The target was an alpha/beta hydrolase from Rarobacter.

Target sequence: MHVLLIGGKHPRHKEWIRDLARAFEEAGDDPVIHDYANWDRGDSGTDVLGELAAVADLAETIEGPYAIVAKSIGTAITTIGVARGELRPTRVVFLGIPLSGLDEFSVAVARDLAALPDGVVVQNENDPWGTASEIEEFLAANGASQLRLVTIAGETTHDYLDFEQIVELTHEG

Starting minibinder sequence: SEEAEEEVLKLLKEGVERYTVEEVMEMLDKLQKRLGLTPQEMADILASILKKYPENEKIAKVIKKYGL

Structure prediction before any mutation:
């Protein structure tokens, strides 16, 4: 199964996404990693729409159907890209939609959620960027009934490290 | 460490009163390198600060933008 992996923009995600890719490889999948341009510079500055363009180019290299697994700002990139017809995944798995960090992308993400294919949102119950309850309301308010919410009870971080669960959720489709 | 966290907090407290969010984020990148912190270590420090000072909206905005 081809899986396009889109992390958050912060350089800590470079190692995290490689660990996730290894879990997909061990499951017999074909992961494709998006590397943010700022990671080689070791800085936090990024052009989100420029990253979308690079992700779309990367997706064009994938032969056949693919799923997307996206974390944090990667969920906004995916949502906007799908609505624009630049990304065409058969399934999405979102990890930690960053509601309070969306800023200028808030309106576009809210508008475009309903265009996503069937999928799953994994949200830590008390994620500082957006609680699972806030995400539940956000999905309902924006007509995203095709996305199933999986809440991680008691978890307070913006970190998504249960790679076995992520792989299983990706395969469910 | 506690020493690294205190330096990051000081930068945030002073920086958010004087500079834009983007400028403070650049200052955090430079401080991380000066302190010899990995990206993950800086992220962990910022998460700790966010938990301790959730009421400071200016600091929270920088941390949330930085950690996406």
């Amino acid at each position: 199964m081809h899986v396009l992996l889109i992390g958050g923009k912060h350089p800590r995600h470079k190692e995290w996404i490689r660990d996730l890719a290894r879990a997909f490889e061990e499951a017999g999948d074909d992961p494709v990693i998006h590397d943010y341009a700022n990671w080689d510079r070791g800085d936090s500055g990024t052009d989100v729409l420029g990253e979308l363009a690079a992700v779309a180019d990367l997706a064009e290299t994938i032969e056949g159907p693919y799923a997307i697994v996206a974390k944090s700002i990667g969920t906004a990139i995916t949502t906007i890209g799908v609505a624009r017809g630049e990304l065409r995944p058969t399934r999405v798995v979102f990890l930690g939609i960053p509601l309070s960090g969306l800023d200028e992308f808030s309106v576009a993400v809210a508008r475009d959620l309903a265009a996503l294919p069937d999928g799953v949102v994994v949200q830590n119950e008390n994620d500082p960027w957006g609680t699972a309850s806030e995400i539940e309301e956000f999905l309902a308010a924006n007509g995203a009934s095709q996305l199933r919410l999986v809440t991680i009870a008691g978890e307070t971080t913006h970190d998504y490290l249960d790679f076995e669960q992520i792989v299983e959720l990706t395969h469910e489709g | 460490s506690e020493e690294a966290e205190e330096e990051v907090l000081k930068l945030l407290k002073e920086g958010v009163e004087r500079y834009t969010v983007e400028e403070v984020m650049e200052m955090l990148d430079k401080l991380q390198k000066r302190l010899g912190l990995t990206p993950q270590e800086m992220a962990d420090i910022l998460a700790s600060i966010l938990k301790k000072y959730p009421e400071n909206e200016k600091i929270a905005k920088v941390i949330k933008k930085y950690g996406l």

All structures and effects described here were computed, and none was measured in an experiment.

The first variant, P39F with K51Y, performed about as well in silico as the reference, meaning the best design so far, here the starting binder. In helix 3, P39 had rested against target P11 and R12, and the larger phenylalanine also reached target H10 and G42. Binder Q40, however, lost its contact with target R12, which may have offset the added surface. Neither residue at position 51 engaged the target steadily. The mutations were not kept.

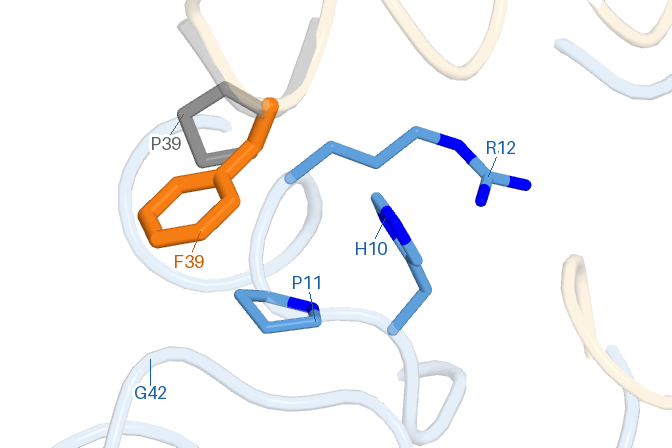
P39F beside target H10, P11, R12 and G42, with the old side chain in gray, the new one in orange and target residues in blue. Throughout, dashed lines are the polar contacts of just the one model drawn; the discussion ignores those that don't recur across predictions.

Q40I, K64L and L68F together gave a large predicted loss. Q40 had lain against target R12, and K64, in helix 4, had hydrogen-bonded to target S100, P128 and W129. The terminal L68 had nestled among target K9, I73, P98 and G101. The variant could not be placed reliably, so its contacts are unknown, but leucine lacks lysine's side-chain hydrogen bonds, and phenylalanine may have crowded the terminal pocket.

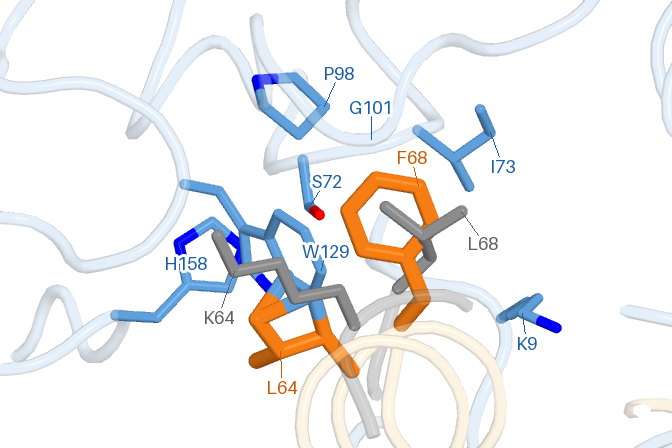
L68F and K64L with target K9, S72, I73, P98, G101, W129 and H158.

Combining A43S with G67W was predicted to destabilize the complex severely. Both binder positions had faced target R12, A43 through close contact and G67 through a backbone hydrogen bond. No dependable binding arrangement emerged. Tryptophan may have been too bulky, or serine a poor substitute for alanine's nonpolar surface.

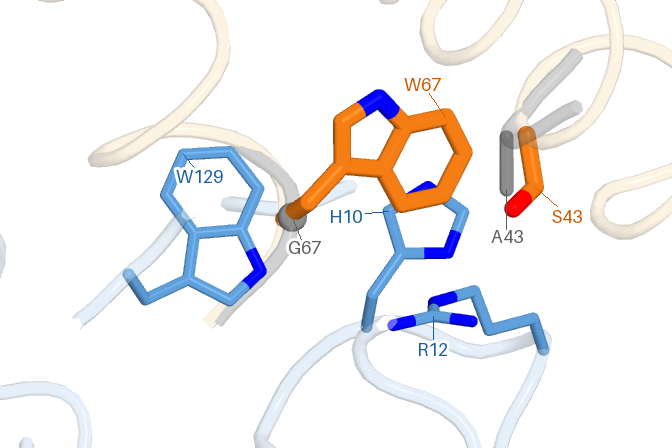
G67W and A43S near target H10, R12 and W129.

The variant carrying A43Q and L68G underperformed badly in silico, and its position on the target was also uncertain. Glycine removed the side chain that had filled the pocket around target I73 and P98, a plausible cost, although the longer glutamine beside target R12 may have contributed.

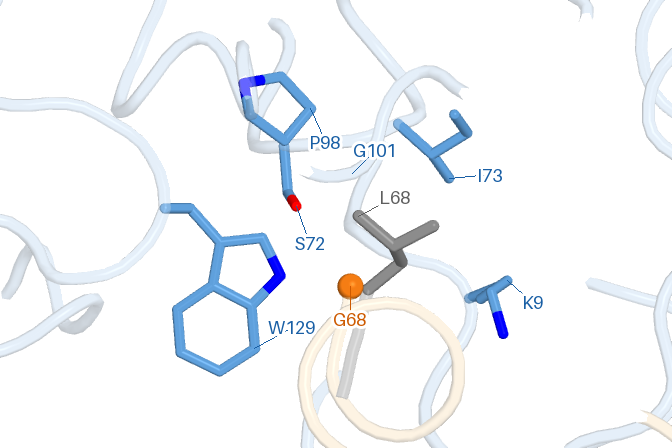
L68G among target K9, S72, I73, P98, G101 and W129.

M25R with I63L brought a large predicted loss. M25, in helix 2, had only grazed target S44, and I63, in helix 4, had only grazed target W129. The variant had no trustworthy placement, and such faint original contacts did not explain the result.

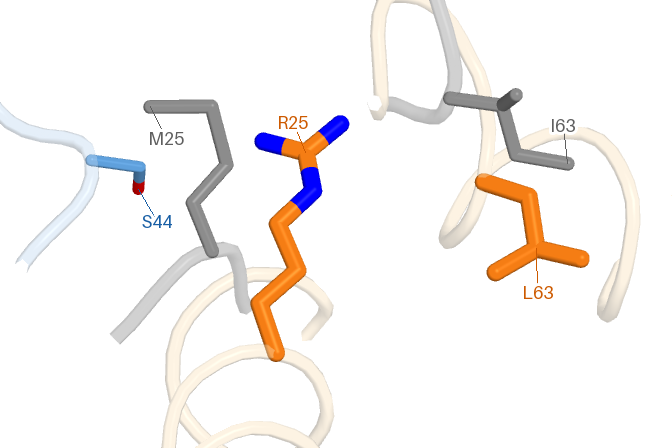
I63L and M25R, shown with target S44.

With A47Q and S48D, both in helix 3, the binder outperformed the reference in silico. Neither original residue had made steady contact. Q47 now lay against target W129 and hydrogen-bonded to target D159 and the backbone of H158, while binder L50 gained contact with target P128. A long, neutral, polar side chain seemed suited to bridging this gap. D48 stayed clear of the target, making Q47 the likelier contributor, though it was not tested alone. This variant became the reference.

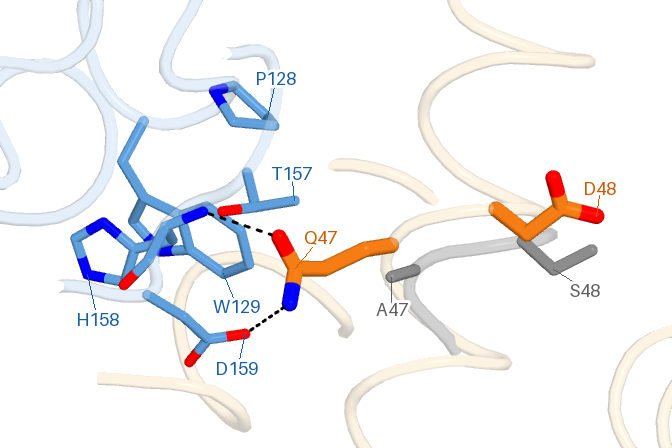
A47Q and S48D with target P128, W129, T157, H158 and D159.

D29L and Q40D were predicted to destabilize the complex greatly. Despite lying near the like-charged target D43, D29 in helix 2 had hydrogen-bonded to both the side chain and backbone of target S44, which leucine's side chain cannot do. Aspartate at 40 might have been expected to attract target R12, but the model settled on no reliable arrangement.

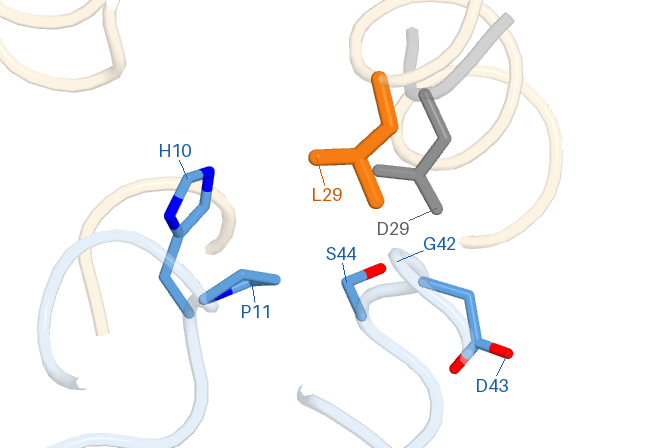
D29L near target H10, P11, G42, D43 and S44.

A43Q, K64T and G67D produced a large predicted loss. D67 formed a salt bridge with target R12 and met target W129, and Q43 stayed against that arginine. However, T64 kept only its packing against target W129, losing the hydrogen bonds to that residue and target S100. Position 67 also lost its backbone bond to target R12, and binder Q47 left the tryptophan. The new salt bridge apparently did not make up for these changes.

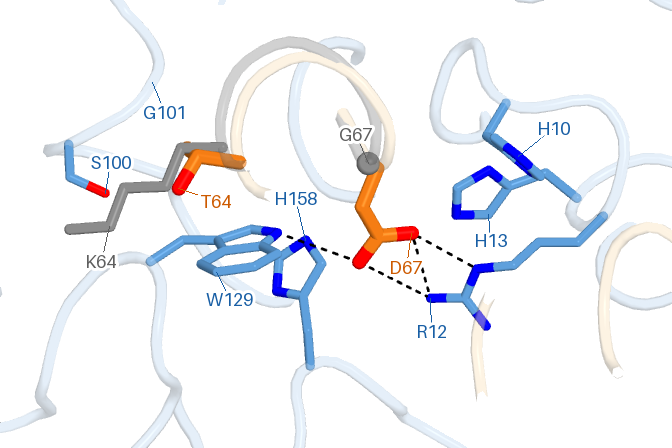
G67D and K64T with target H10, R12, H13, S100, G101, W129 and H158.

The combination of K33M, D44E and I63V underperformed the reference in silico. M33 gave up a faint contact with target R41 and G42, and E44 no longer sat near the like-charged target D159. The smaller V63 only brushed target W129, where isoleucine had packed in this reference, and binder Q47 lost its hydrogen bond to target D159. These losses may have outweighed any relief of repulsion.

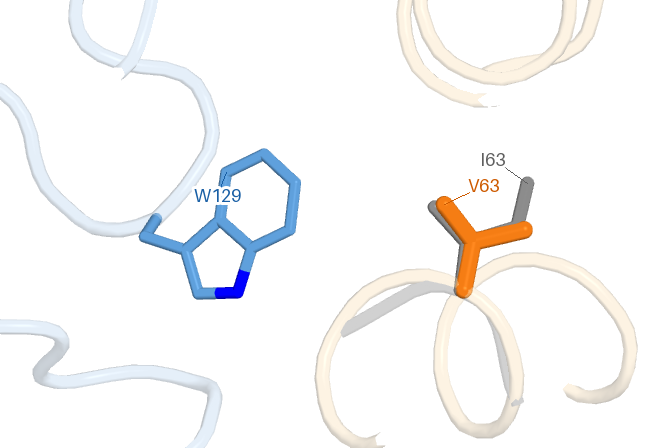
I63V beside target W129.

K65N with L68E was predicted to destabilize the complex. N65, in helix 4, replaced salt bridges to target D103 and E104 with hydrogen bonds to target K9 and D103. E68 gained a salt bridge with target K9 but lost contact with target P98. Placing a charged side chain in a partly nonpolar pocket may have cost more than the ion pair returned.

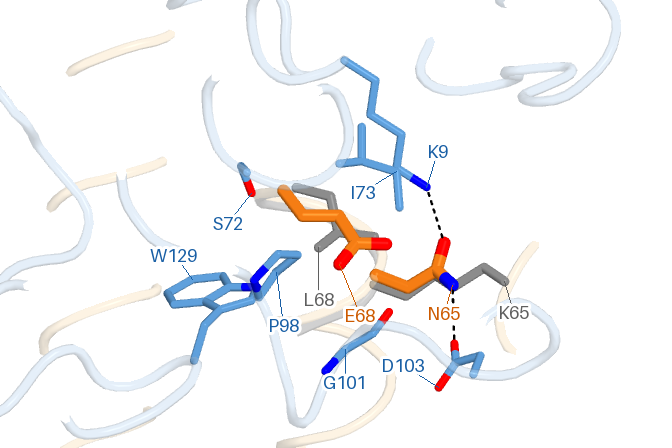
L68E and K65N with target K9, S72, I73, P98, G101, D103 and W129.

A large predicted loss followed D29P and Q40N. P29 still touched target D43 but made neither hydrogen bond to target S44, and proline can also distort a helix. The shorter N40 only skimmed target R12 and E15, and binder K65 lost its salt bridge with target E104. A new backbone bond from binder Y66 to target S44 evidently did not compensate.

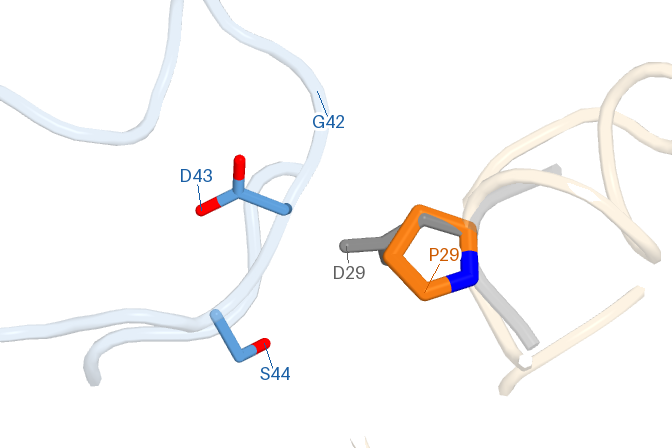
D29P next to target G42, D43 and S44.

D29E, K51A and L68I together underperformed in silico. E29 preserved the aspartate's contacts, while I68 stayed in the pocket, exchanging target G101 for W129. The clearest change was at position 51, where lysine had packed against and hydrogen-bonded to target T156 in this reference and alanine made no steady contact. That could have contributed, but the cause was not isolated.

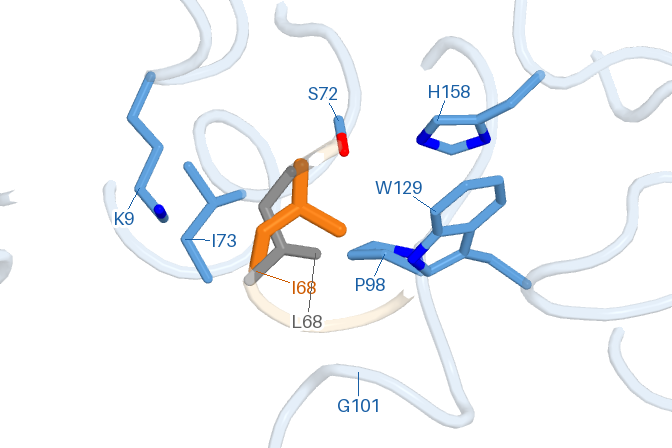
L68I among target K9, S72, I73, P98, G101, W129 and H158.

K65A, G67L and L68I together gave a predicted gain. L67 retained the backbone bond to target R12 and added packing against target H10, R12 and W129, apparently filling space that glycine had left empty. I68 extended its contacts to target L102, F105 and W129, and its backbone bonded to target I73 in place of K9. A65 gave up the salt bridges but touched target E104 and kept its backbone bond to target K9, which binder Y66 now also bonded. Closer nonpolar packing probably drove the gain, and this variant became the reference.

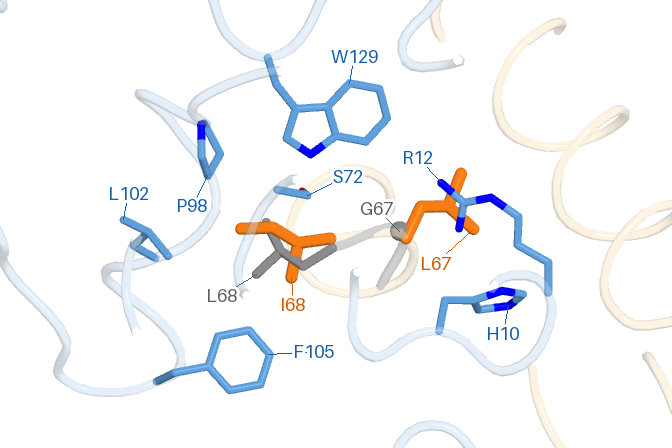
L68I and G67L with target H10, R12, S72, P98, L102, F105 and W129.

Changing helix 4 with K61A, K64N and Y66T was predicted to destabilize the complex. K61 had been only marginally in contact with target D103 and E104. N64 still engaged target W129 but, probably being too short, lost the bonds to target S100 and P128. T66 merely brushed target K9, H10 and S44, where tyrosine had supplied a backbone bond and broad aromatic packing.

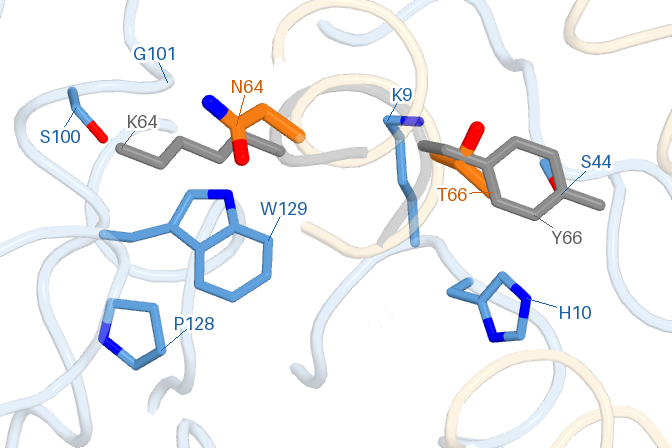
K64N and Y66T with target K9, H10, S44, S100, G101, P128 and W129.

L50I with the reversion I68L left predicted stability essentially unchanged. I50 covered target P128 and W129 as leucine had. L68 returned to its earlier contacts, giving up target L102, F105 and W129, and binder Y66 lost its bond to target K9. Either isomer thus seemed acceptable at 68, suggesting that the previous gain owed more to G67L or K65A. The reference was retained.

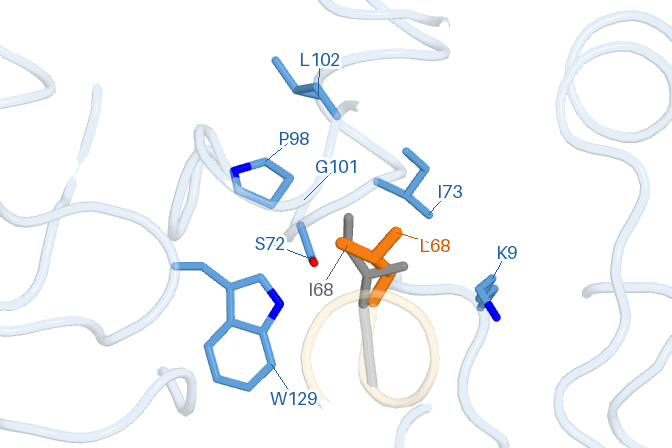
I68L among target K9, S72, I73, P98, G101, L102 and W129.

Q47E, K51A and I68L made no clear difference in silico, and the reference stayed. In this background Q47 only skimmed target W129 and T157 through D159, and K51 only skimmed target T156, so there was perhaps little to lose. E47 lay near the like-charged target D159, and L68 again made its narrower set of contacts. Binder A43 and L50 also lost touch with target R12 and P128, respectively, so lost contacts did not always bring a penalty.

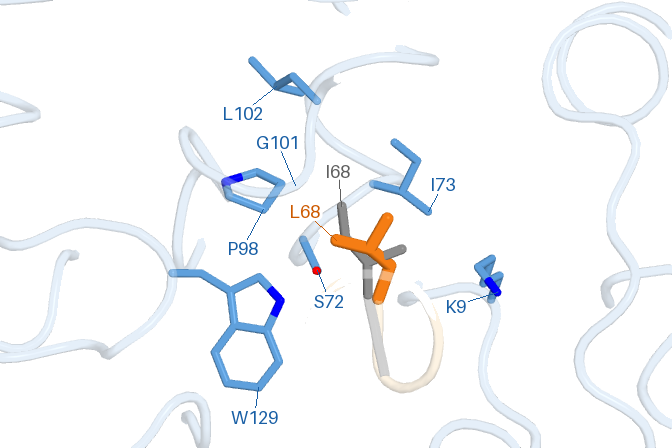
I68L with target K9, S72, I73, P98, G101, L102 and W129.

P39T, A43I and I63V were predicted to destabilize the complex markedly. T39 left target P11 and R12 and only grazed H10. I43 added contact with target H10, and V63, like isoleucine, only brushed target W129. Meanwhile, binder Q40 lost target R12 and binder L50 lost target P128 and W129. Losses at both ends suggested that helix 3 sat less well, possibly because of the bulkier residue at 43.

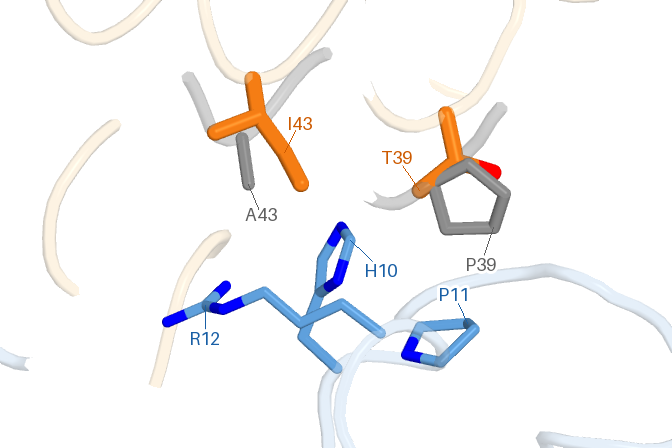
A43I and P39T near target H10, P11 and R12.

The variant with Q47K, L50A and I63S underperformed by a wide margin in silico. K47 put a positive charge near target R12, A50 no longer reached target P128 or W129, and S63 still only grazed the tryptophan. Binder A43 also lost target R12. Charge repulsion and reduced nonpolar cover were both plausible causes.

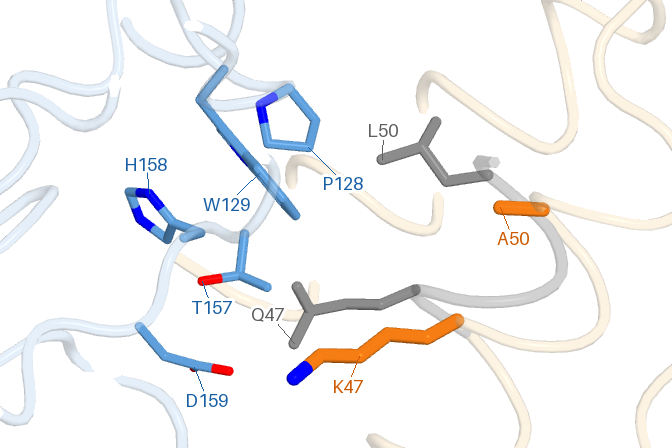
Q47K and L50A with target P128, W129, T157, H158 and D159.

The best design overall carried A47Q, S48D, K65A, G67L and L68I. It far outperformed the starting binder in silico, and its interface was predicted with confidence.

Final sequence: SEEAEEEVLKLLKEGVERYTVEEVMEMLDKLQKRLGLTPQEMADILQDILKKYPENEKIAKVIKAYLI

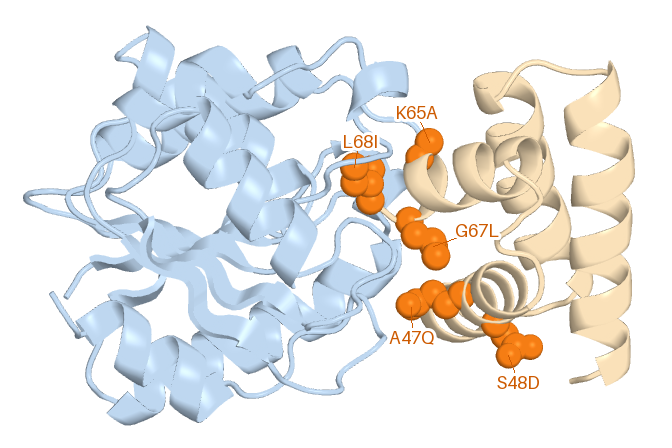
The final complex, with the target in pale blue, the binder in pale orange and side chains that differ from the start as orange spheres.

Because mutations always came in groups, preferences at single positions remain inferences. The predictions favored a binder anchored by its C-terminal residues: leucine at 67 against target H10, R12 and W129, and isoleucine or leucine at 68 in the pocket around target K9, I73 and P98. Nearby, they favored a long hydrogen-bonding lysine at 64 reaching target S100 and P128, and an aromatic tyrosine at 66 against target H10 and S44. Alanine sufficed at 65, without salt bridges.

Elsewhere, the predictions favored aspartate at 29 for bonding to target S44, and proline or phenylalanine at 39, glutamine at 40 and a small alanine at 43 along target P11 and R12. Leucine or isoleucine suited position 50 over target P128 and W129. Glutamine at 47 accompanied a gain, though glutamate was later tolerated. The predictions argued against acidic residues at 67 or 68, tryptophan at 67, glycine or phenylalanine at 68, lysine at 47, shorter side chains at 50, 64 or 66, and replacing I63.